Student: The target is the universal stress protein UspA from Halobacteria: MYDRILYPTDGSEGAEAALEHAIDHALQYDASLHVLYVVEETLPAMEAGAPDVLDALEERGQQVIEEARDRAVDAGVDSVQASVAAGSPYRQILTYAEDSETDLIVMGTHGRRGIDRYLLGSVAEKVVRTADCPVLTVRAQKAE

The starting nanobody, numbered sequentially, is: EVQLVESGGGLVQAGGSLRLSCVASGITIKDSFLAWYRQPPGNERDWVATILDDIIKYADSVKGRFTVSRDNAKNTLYLQMNSLEPEDTATYYCWDVFNNIWGQGTLVTVSS

The predicted pose of the binder on its target:
């Protein structure tokens, strides 16, 4: 059913819960897994010219995608690609999904800015409304 | 409502130590992207340190003397300042990068 699965992440606990589901689906459908971390250029720190803060964010992004890639490979996913992109998170997710012909997006309901209530975070909401493929959203409430 | 409240500033002799605290409400410190900045009298704010997950970075001027840590149970970010110099005199702020919220600051004065 699925051949190419996109897992966008910001390294938050919410995104981590979604990785387990992304790996399970990649294994079940023998699909390729694409890990995407988006460095949000519109953060106030970027606009205020605080490059020392950006270094930490970029370093974290590299750590996050490498760990996700390693977990997927260790779990037996045969094809794993990991990428970092810069820009608006929802726009980068949708552009990557179109360019890679993604047929399933697996993502968390909230990122690092999210409020843990019963509503979707703004990135997830925009992706769900505009994606051309199914979107699986995973809630991070005490998973396990 | 996100709030950050700094404390622990004061007058200290050169060579001394202070520990600053930043108590957070409305956010969880563990999940936050936080920084310490300082503003010396009559100057612009300078970056001191940043913490994001297990990544901690320091300005060259404070490396080896300052240490950032957090206590997730108390929802508090700390800045341990050792071997203080008069040039460290400033108002110190904590900053929640993702929410763009600053604390009101705590004054540190280092005398010779």
């Amino acid at each position: 059913m699925y051949d190419r699965i996109l897992y966008p992440t910001d390294g938050s606990e919410g995104a981590e819960a979604a990785l387990e589901h992304a790996i399970d689906h990649a294994l079940q459908y023998d699909a390729s897994l694409h890990v995407l971390y988006v460095v949000e250029e519109t953060l106030p720190a970027m606009e205020a010219g605080a490059p020392d803060v950006l270094d930490a964010l970029e370093e974290r992004g590299q750590q996050v995608i490498e760990e996700a890639r390693d977990r997927a490979v260790d779990a037996g996913v045969d094809s794993v690609q990991a990428s970092v992109a810069a820009g608006s998170p929802y726009r980068q997710i949708l552009t990557y999904a179109e360019d890679s012909e993604t047929d399933l997006i697996v993502m968390g309901t909230h990122g690092r800015r999210g409020i843990d209530r019963y509503l979707l975070g703004s990135v997830a909401e925009k992706v769900v409304r505009t994606a051309d493929c199914p979107v699986l959203t995973v809630r991070a409430q005490k998973a396990e | 409502e996100v709030q950050l409240v700094e404390s622990g500033g004061g007058l200290v002799q050169a060579g001394g130590s202070l520990r600053l605290s930043c108590v957070a409400s409305g956010i969880t410190i563990k999940d936050s992207f936080l920084a310490w900045y300082r503003q010396p009298p009559g100057n612009e704010r300078d970056w001191v340190a940043t913490i994001l997950d297990d990544i901690i970075k320091y300005a060259d001027s404070v490396k080896g003397r300052f240490t950032v840590s957090r206590d997730n149970a108390k929802n508090t970010l700390y800045l341990q300042m050792n071997s203080l110099e008069p040039e460290d005199t400033a108002t110190y702020y904590c900053w929640d990068v993702f929410n763009n919220i600053w604390g009101q600051g705590t004054l540190v004065t280092v005398s010779s």

Tutor: Every structure and effect on binding here is computed rather than measured.

Student: Binder Val97, in CDR3, rests against target Val53. Is V97R a good or bad idea for binding?

Tutor: Bad; predicted binding drops sharply, and no reliable complex emerges. A long, charged side chain probably suits this nonpolar spot poorly.

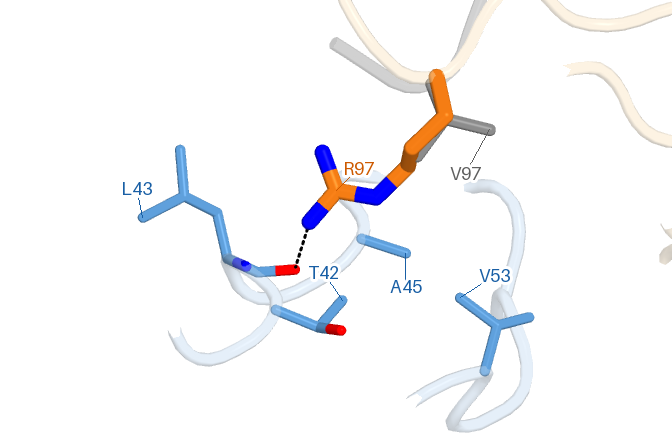
V97R near target Leu43, Ala45 and Val53, with the old side chain gray, the new one orange and target residues blue. In every panel, a dashed line is a polar contact in that particular model; some don't hold up in repeat predictions, and the text doesn't count them.

Student: CDR1's Phe33 touches target Val53, Ala56 and Leu57, and CDR3's Phe98 touches target Leu43 and Arg112. How would you characterise the impact of F33R with F98I?

Tutor: The modelled bound state is greatly destabilised, with no dependable placement. Arginine may be unwelcome on that hydrophobic patch, but either substitution could be responsible.

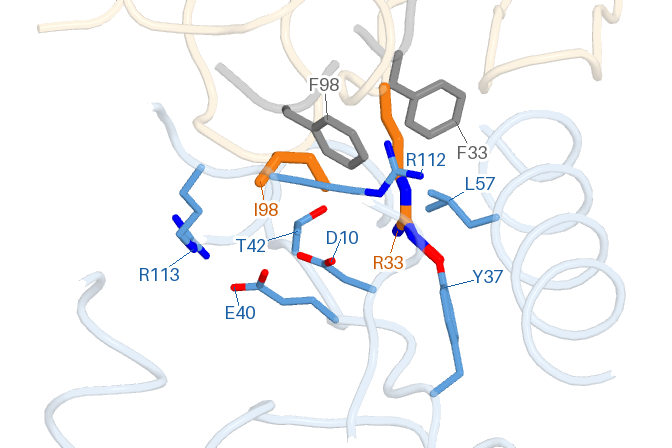
F33R and F98I near target Leu57, Arg112 and Arg113.

Student: In CDR2, Leu52 contacts target Leu57 and Arg60, and Asp53 forms salt bridges with target Arg60 and Arg112. CDR3's Asn100 meets target Pro44. Would I regret ordering L52M, D53G and N100E together?

Tutor: Probably; predicted binding gets much worse, and the binder's position becomes uncertain. Glycine cannot make those salt bridges, a plausible cause, though this mutant doesn't isolate it.

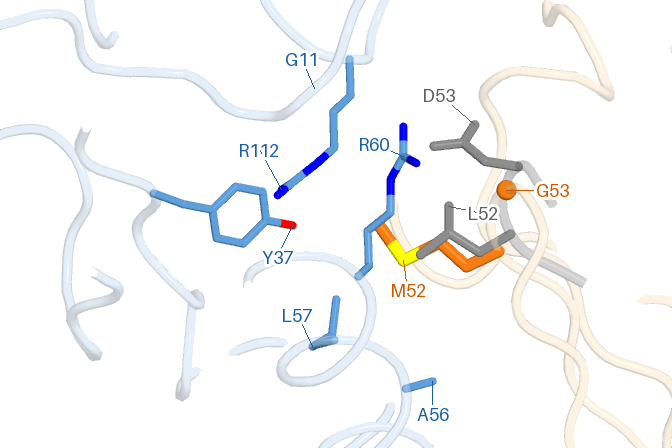
L52M and D53G near target Leu57, Arg60 and Arg112.

Student: CDR2's Ile55 lies along a target helix, against Ala56, Glu59, Arg60 and Gln63. Good idea or bad idea, I55L?

Tutor: Good; predicted affinity rises, and this becomes the working design. Leu55 keeps those contacts except Gln63, while binder Lys57 loses touch with target Asp55. The contacts don't explain the gain; perhaps leucine, branching farther from the backbone, fits the helix better.

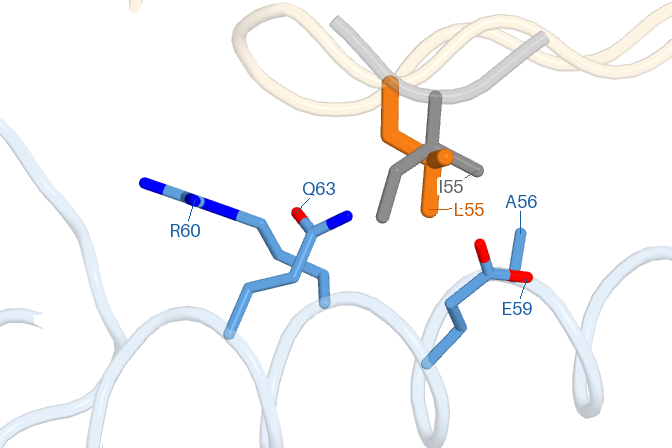
I55L beside target Ala56, Glu59, Arg60 and Gln63.

Student: CDR1's Asp31 now hydrogen-bonds with target Glu13 and Arg112. Binder Leu52 touches target Leu57, Arg60 and Arg112, and Phe98 touches target Leu43, Leu57, Arg112 and Arg113. What do D31E, L52V and F98S do to the bound state?

Tutor: It is predicted to be stabilised, so all three are kept. Glu31 loses those hydrogen bonds and remains near Glu13's like charge, Val52 retains Leu57 and Arg60, and Ser98 only grazes target Leu43 and Pro44. Binder Phe33 trades target Val53 and Ala56 for Arg112. Smaller side chains may ease crowding, but no single substitution can be credited.

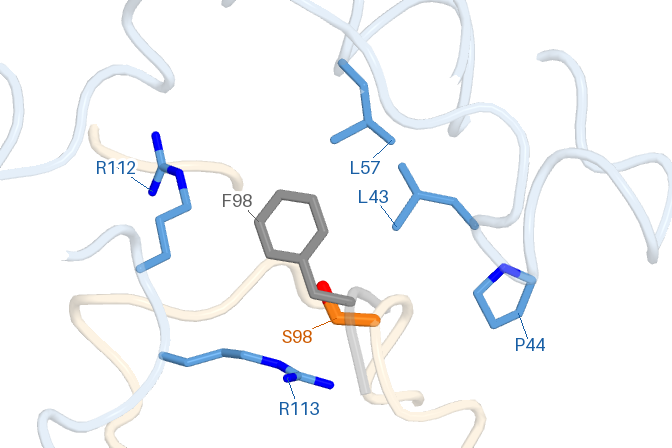
F98S near target Leu43, Pro44, Leu57, Arg112 and Arg113.

Student: Binder Glu31 sits near target Glu13, CDR2's Thr50 touches target Ala56, and Asn100 touches target Pro44. Would I regret combining E31F, T50F and N100M?

Tutor: Probably; expected binding is far weaker, without a trustworthy bound arrangement. The added rings may be too bulky, though the culprit is unclear.

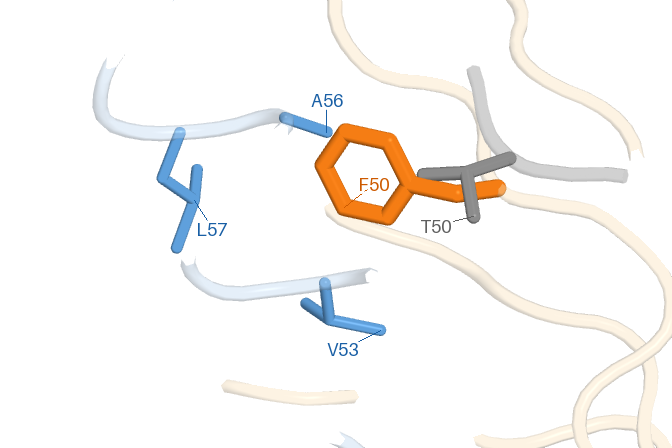
T50F near target Val53, Ala56 and Leu57.

Student: Binder Asp53 still pairs with target Arg60 and Arg112. Is D53N alone a good or bad idea?

Tutor: Bad; predicted binding falls steeply. Asn53 touches and hydrogen-bonds to Arg60, but both salt bridges vanish. Since asparagine is nearly aspartate's shape, the negative charge is very likely what matters.

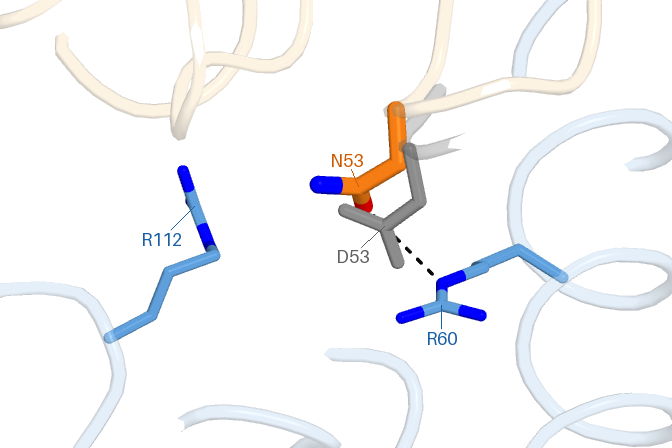
D53N beside target Arg60 and Arg112.

Student: Binder Phe33 currently contacts target Leu57 and Arg112. How would you characterise F33V?

Tutor: The modelled bound state is about as stable as before, so the working design stays. Val33 keeps only Leu57, while binder Glu31 picks up target Glu13 and Lys57 picks up target Ala56. The ring appears dispensable.

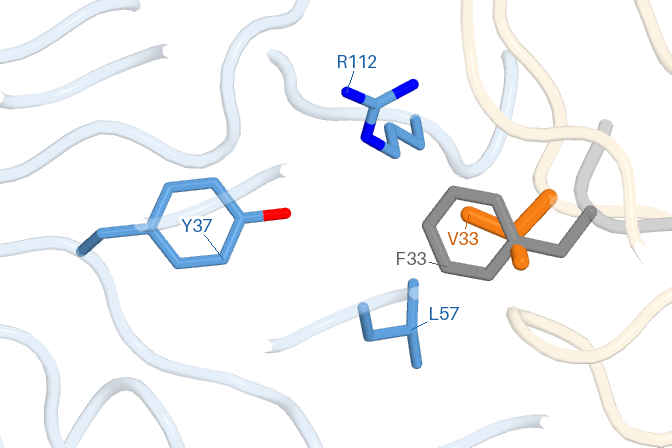
F33V near target Tyr37, Leu57 and Arg112.

Student: CDR3's Asn99 has no consistent target contact. Would I regret ordering N99R together with F33V?

Tutor: No, predicted binding improves, and both are kept. Arg99 lies against target Arg113 and hydrogen-bonds to its backbone. Val33 touches target Leu57, and binder Glu31 gains target Ser12 and a hydrogen bond to Glu13's backbone. F33V alone was neutral, so arginine's long reach probably supplies the gain.

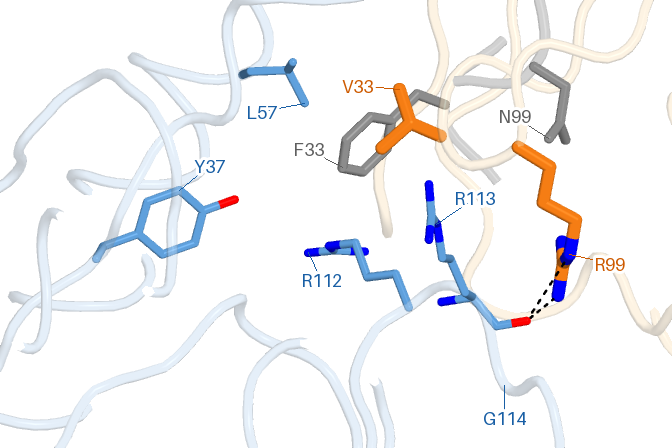
F33V and N99R near target Leu57, Arg112, Arg113 and Gly114.

Student: CDR1's Lys30 forms a salt bridge with target Glu13, Val33 touches target Leu57, and Leu55 touches target Ala56, Glu59 and Arg60. Good or bad: K30R, V33E and L55I together?

Tutor: Bad; computed binding drops heavily. Glu33 gains salt bridges with target Arg60 and Arg112, and Ile55 regains target Gln63. However, Arg30 makes no lasting contact, and binder Glu31 lets go of target Ser12 and Glu13. Loosening that loop and undoing the helpful I55L may both contribute.

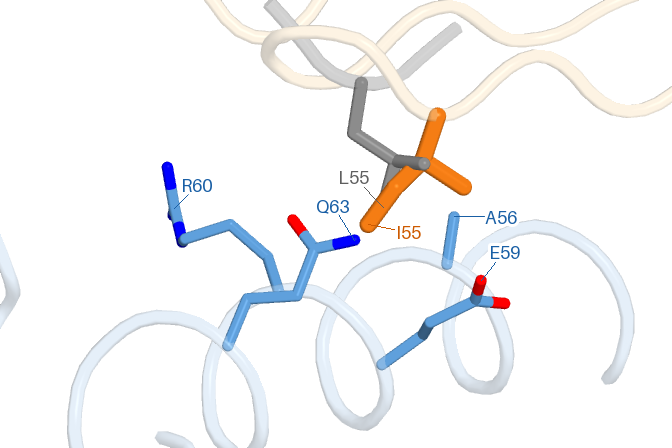
L55I beside target Ala56, Glu59, Arg60 and Gln63.

Student: With binder Leu55 on target Ala56, Glu59 and Arg60, what is the impact of L55V?

Tutor: The bound state is predicted to be destabilised, so leucine stays. Val55 touches the same residues, while binder Thr50 gains target Val53 and Val52 gains target Ala56. Contacts alone don't explain it, but valine, like isoleucine, branches next to the backbone and may fit less snugly.

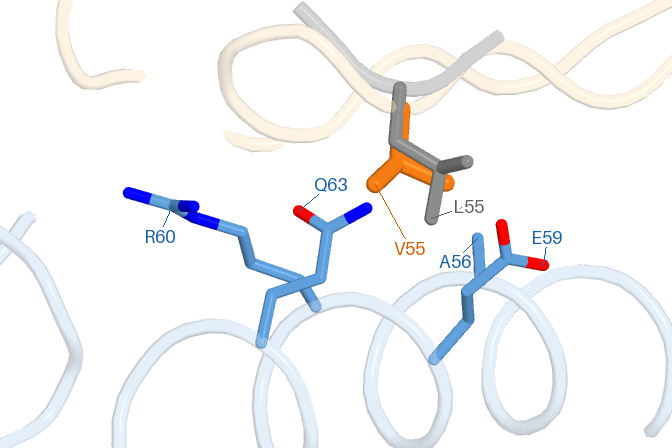
L55V beside target Ala56, Glu59, Arg60 and Gln63.

Student: Binder Thr50 touches target Ala56. Is T50I something I'd regret ordering?

Tutor: No, it improves predicted binding and joins the working design. Ile50 nestles against target Val53 and Leu57. In the binder's framework, Trp47 gains target Val53, and Arg45 forms a salt bridge with target Glu47. Replacing a hydroxyl with hydrocarbon likely suits this nonpolar helix face.

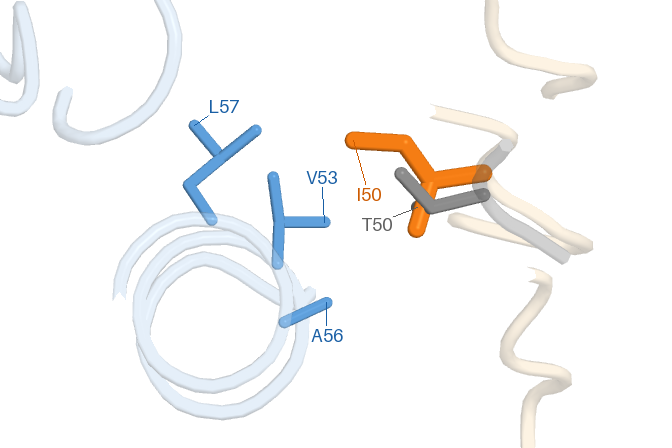
T50I beside target Val53, Ala56 and Leu57.

Student: Binder Leu55 still touches target Ala56, Glu59 and Arg60. With Ile50 in place, is L55V a good or bad idea?

Tutor: Bad; predicted binding drops, this time severely. Val55 keeps those neighbours, but binder Tyr37 loses target Glu47 and Ala48, and Arg45 loses its salt bridge. The shorter side chain may shift the whole binder, disturbing distant framework contacts.

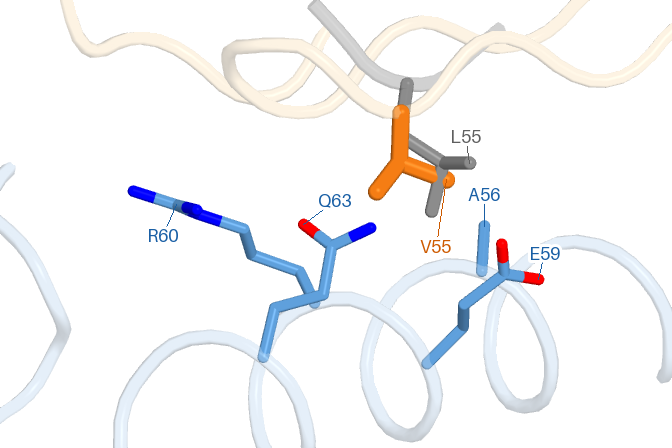
L55V in the Ile50 design, beside target Ala56, Glu59, Arg60 and Gln63.

Student: Binder Glu31 touches target Ser12, Glu13 and Arg112, hydrogen-bonding with the latter two despite Glu13's like charge. How would you characterise E31Y?

Tutor: The modelled bound state is destabilised, so glutamate stays. Tyr31 still touches Ser12 and Glu13, and its backbone still bonds to Arg112. But the hydrogen bond to Glu13's backbone goes, as does binder Lys30's salt bridge. Those losses seem to outweigh any relief from repulsion.

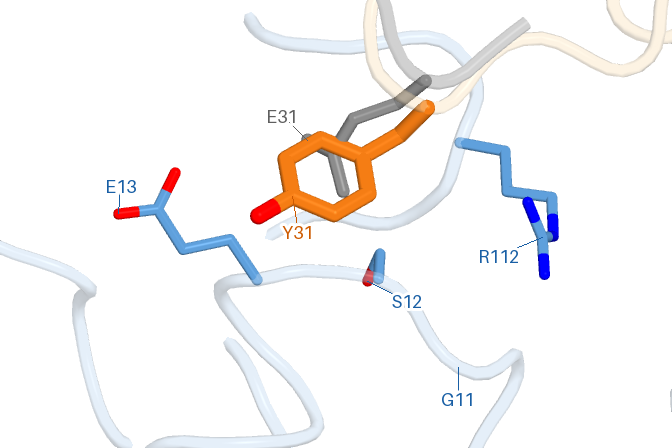
E31Y near target Ser12, Glu13 and Arg112.

Student: Binder Val97 now rests on target Pro44. Would I regret V97F?

Tutor: Probably; predicted binding gets much worse. Phe97 reaches target Ala45, Val53 and Leu57, but binder Tyr37 and Arg45 lose target Glu47, and Trp47 loses target Val53. The ring may wedge the framework away. As arginine also fared badly, this position seems to need something small.

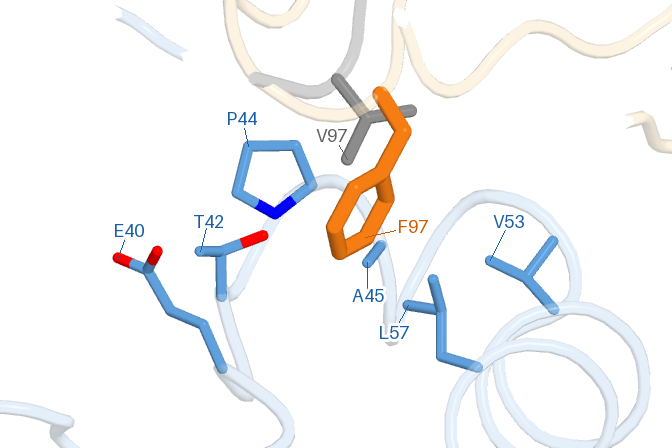
V97F near target Pro44, Ala45, Val53 and Leu57.

Student: Which design comes out best overall?

Tutor: The one carrying D31E, F33V, T50I, L52V, I55L, F98S and N99R, with a confidently modelled interface and far better predicted binding than the start: EVQLVESGGGLVQAGGSLRLSCVASGITIKESVLAWYRQPPGNERDWVAIIVDDLIKYADSVKGRFTVSRDNAKNTLYLQMNSLEPEDTATYYCWDVSRNIWGQGTLVTVSS

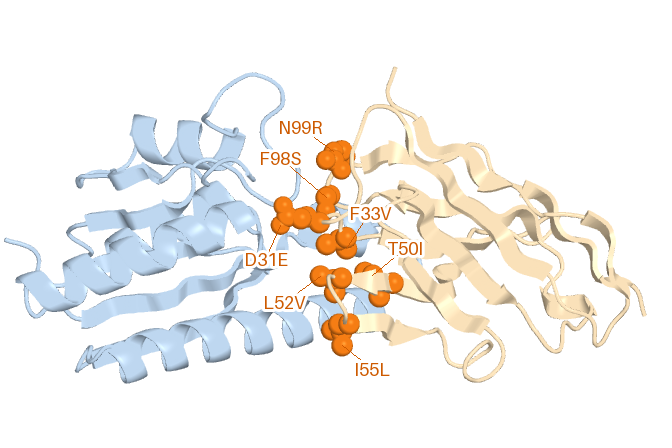
The final complex, target pale blue and binder pale orange, with side chains that differ from the start as orange spheres.

Student: So what does this target want from a binder?

Tutor: The predictions favor aliphatic side chains along the target helix bearing Val53, Ala56 and Leu57: isoleucine at binder position 50 and leucine at 55, with valine sufficing at 33 and 52.

Around that patch, they favor a negative charge at binder position 53 for target Arg60 and Arg112, Lys30 and Glu31 at the target's Glu13 loop, and Arg99 reaching target Arg113's backbone. Binder Lys57 pairs with target Glu59, and framework Tyr37 and Arg45 hold target Glu47, though these positions were never varied.

Avoid neutralising binder Asp53, shortening Leu55, putting tyrosine at 31 or enlarging Val97. New local contacts often fail to help when they cost established ones elsewhere.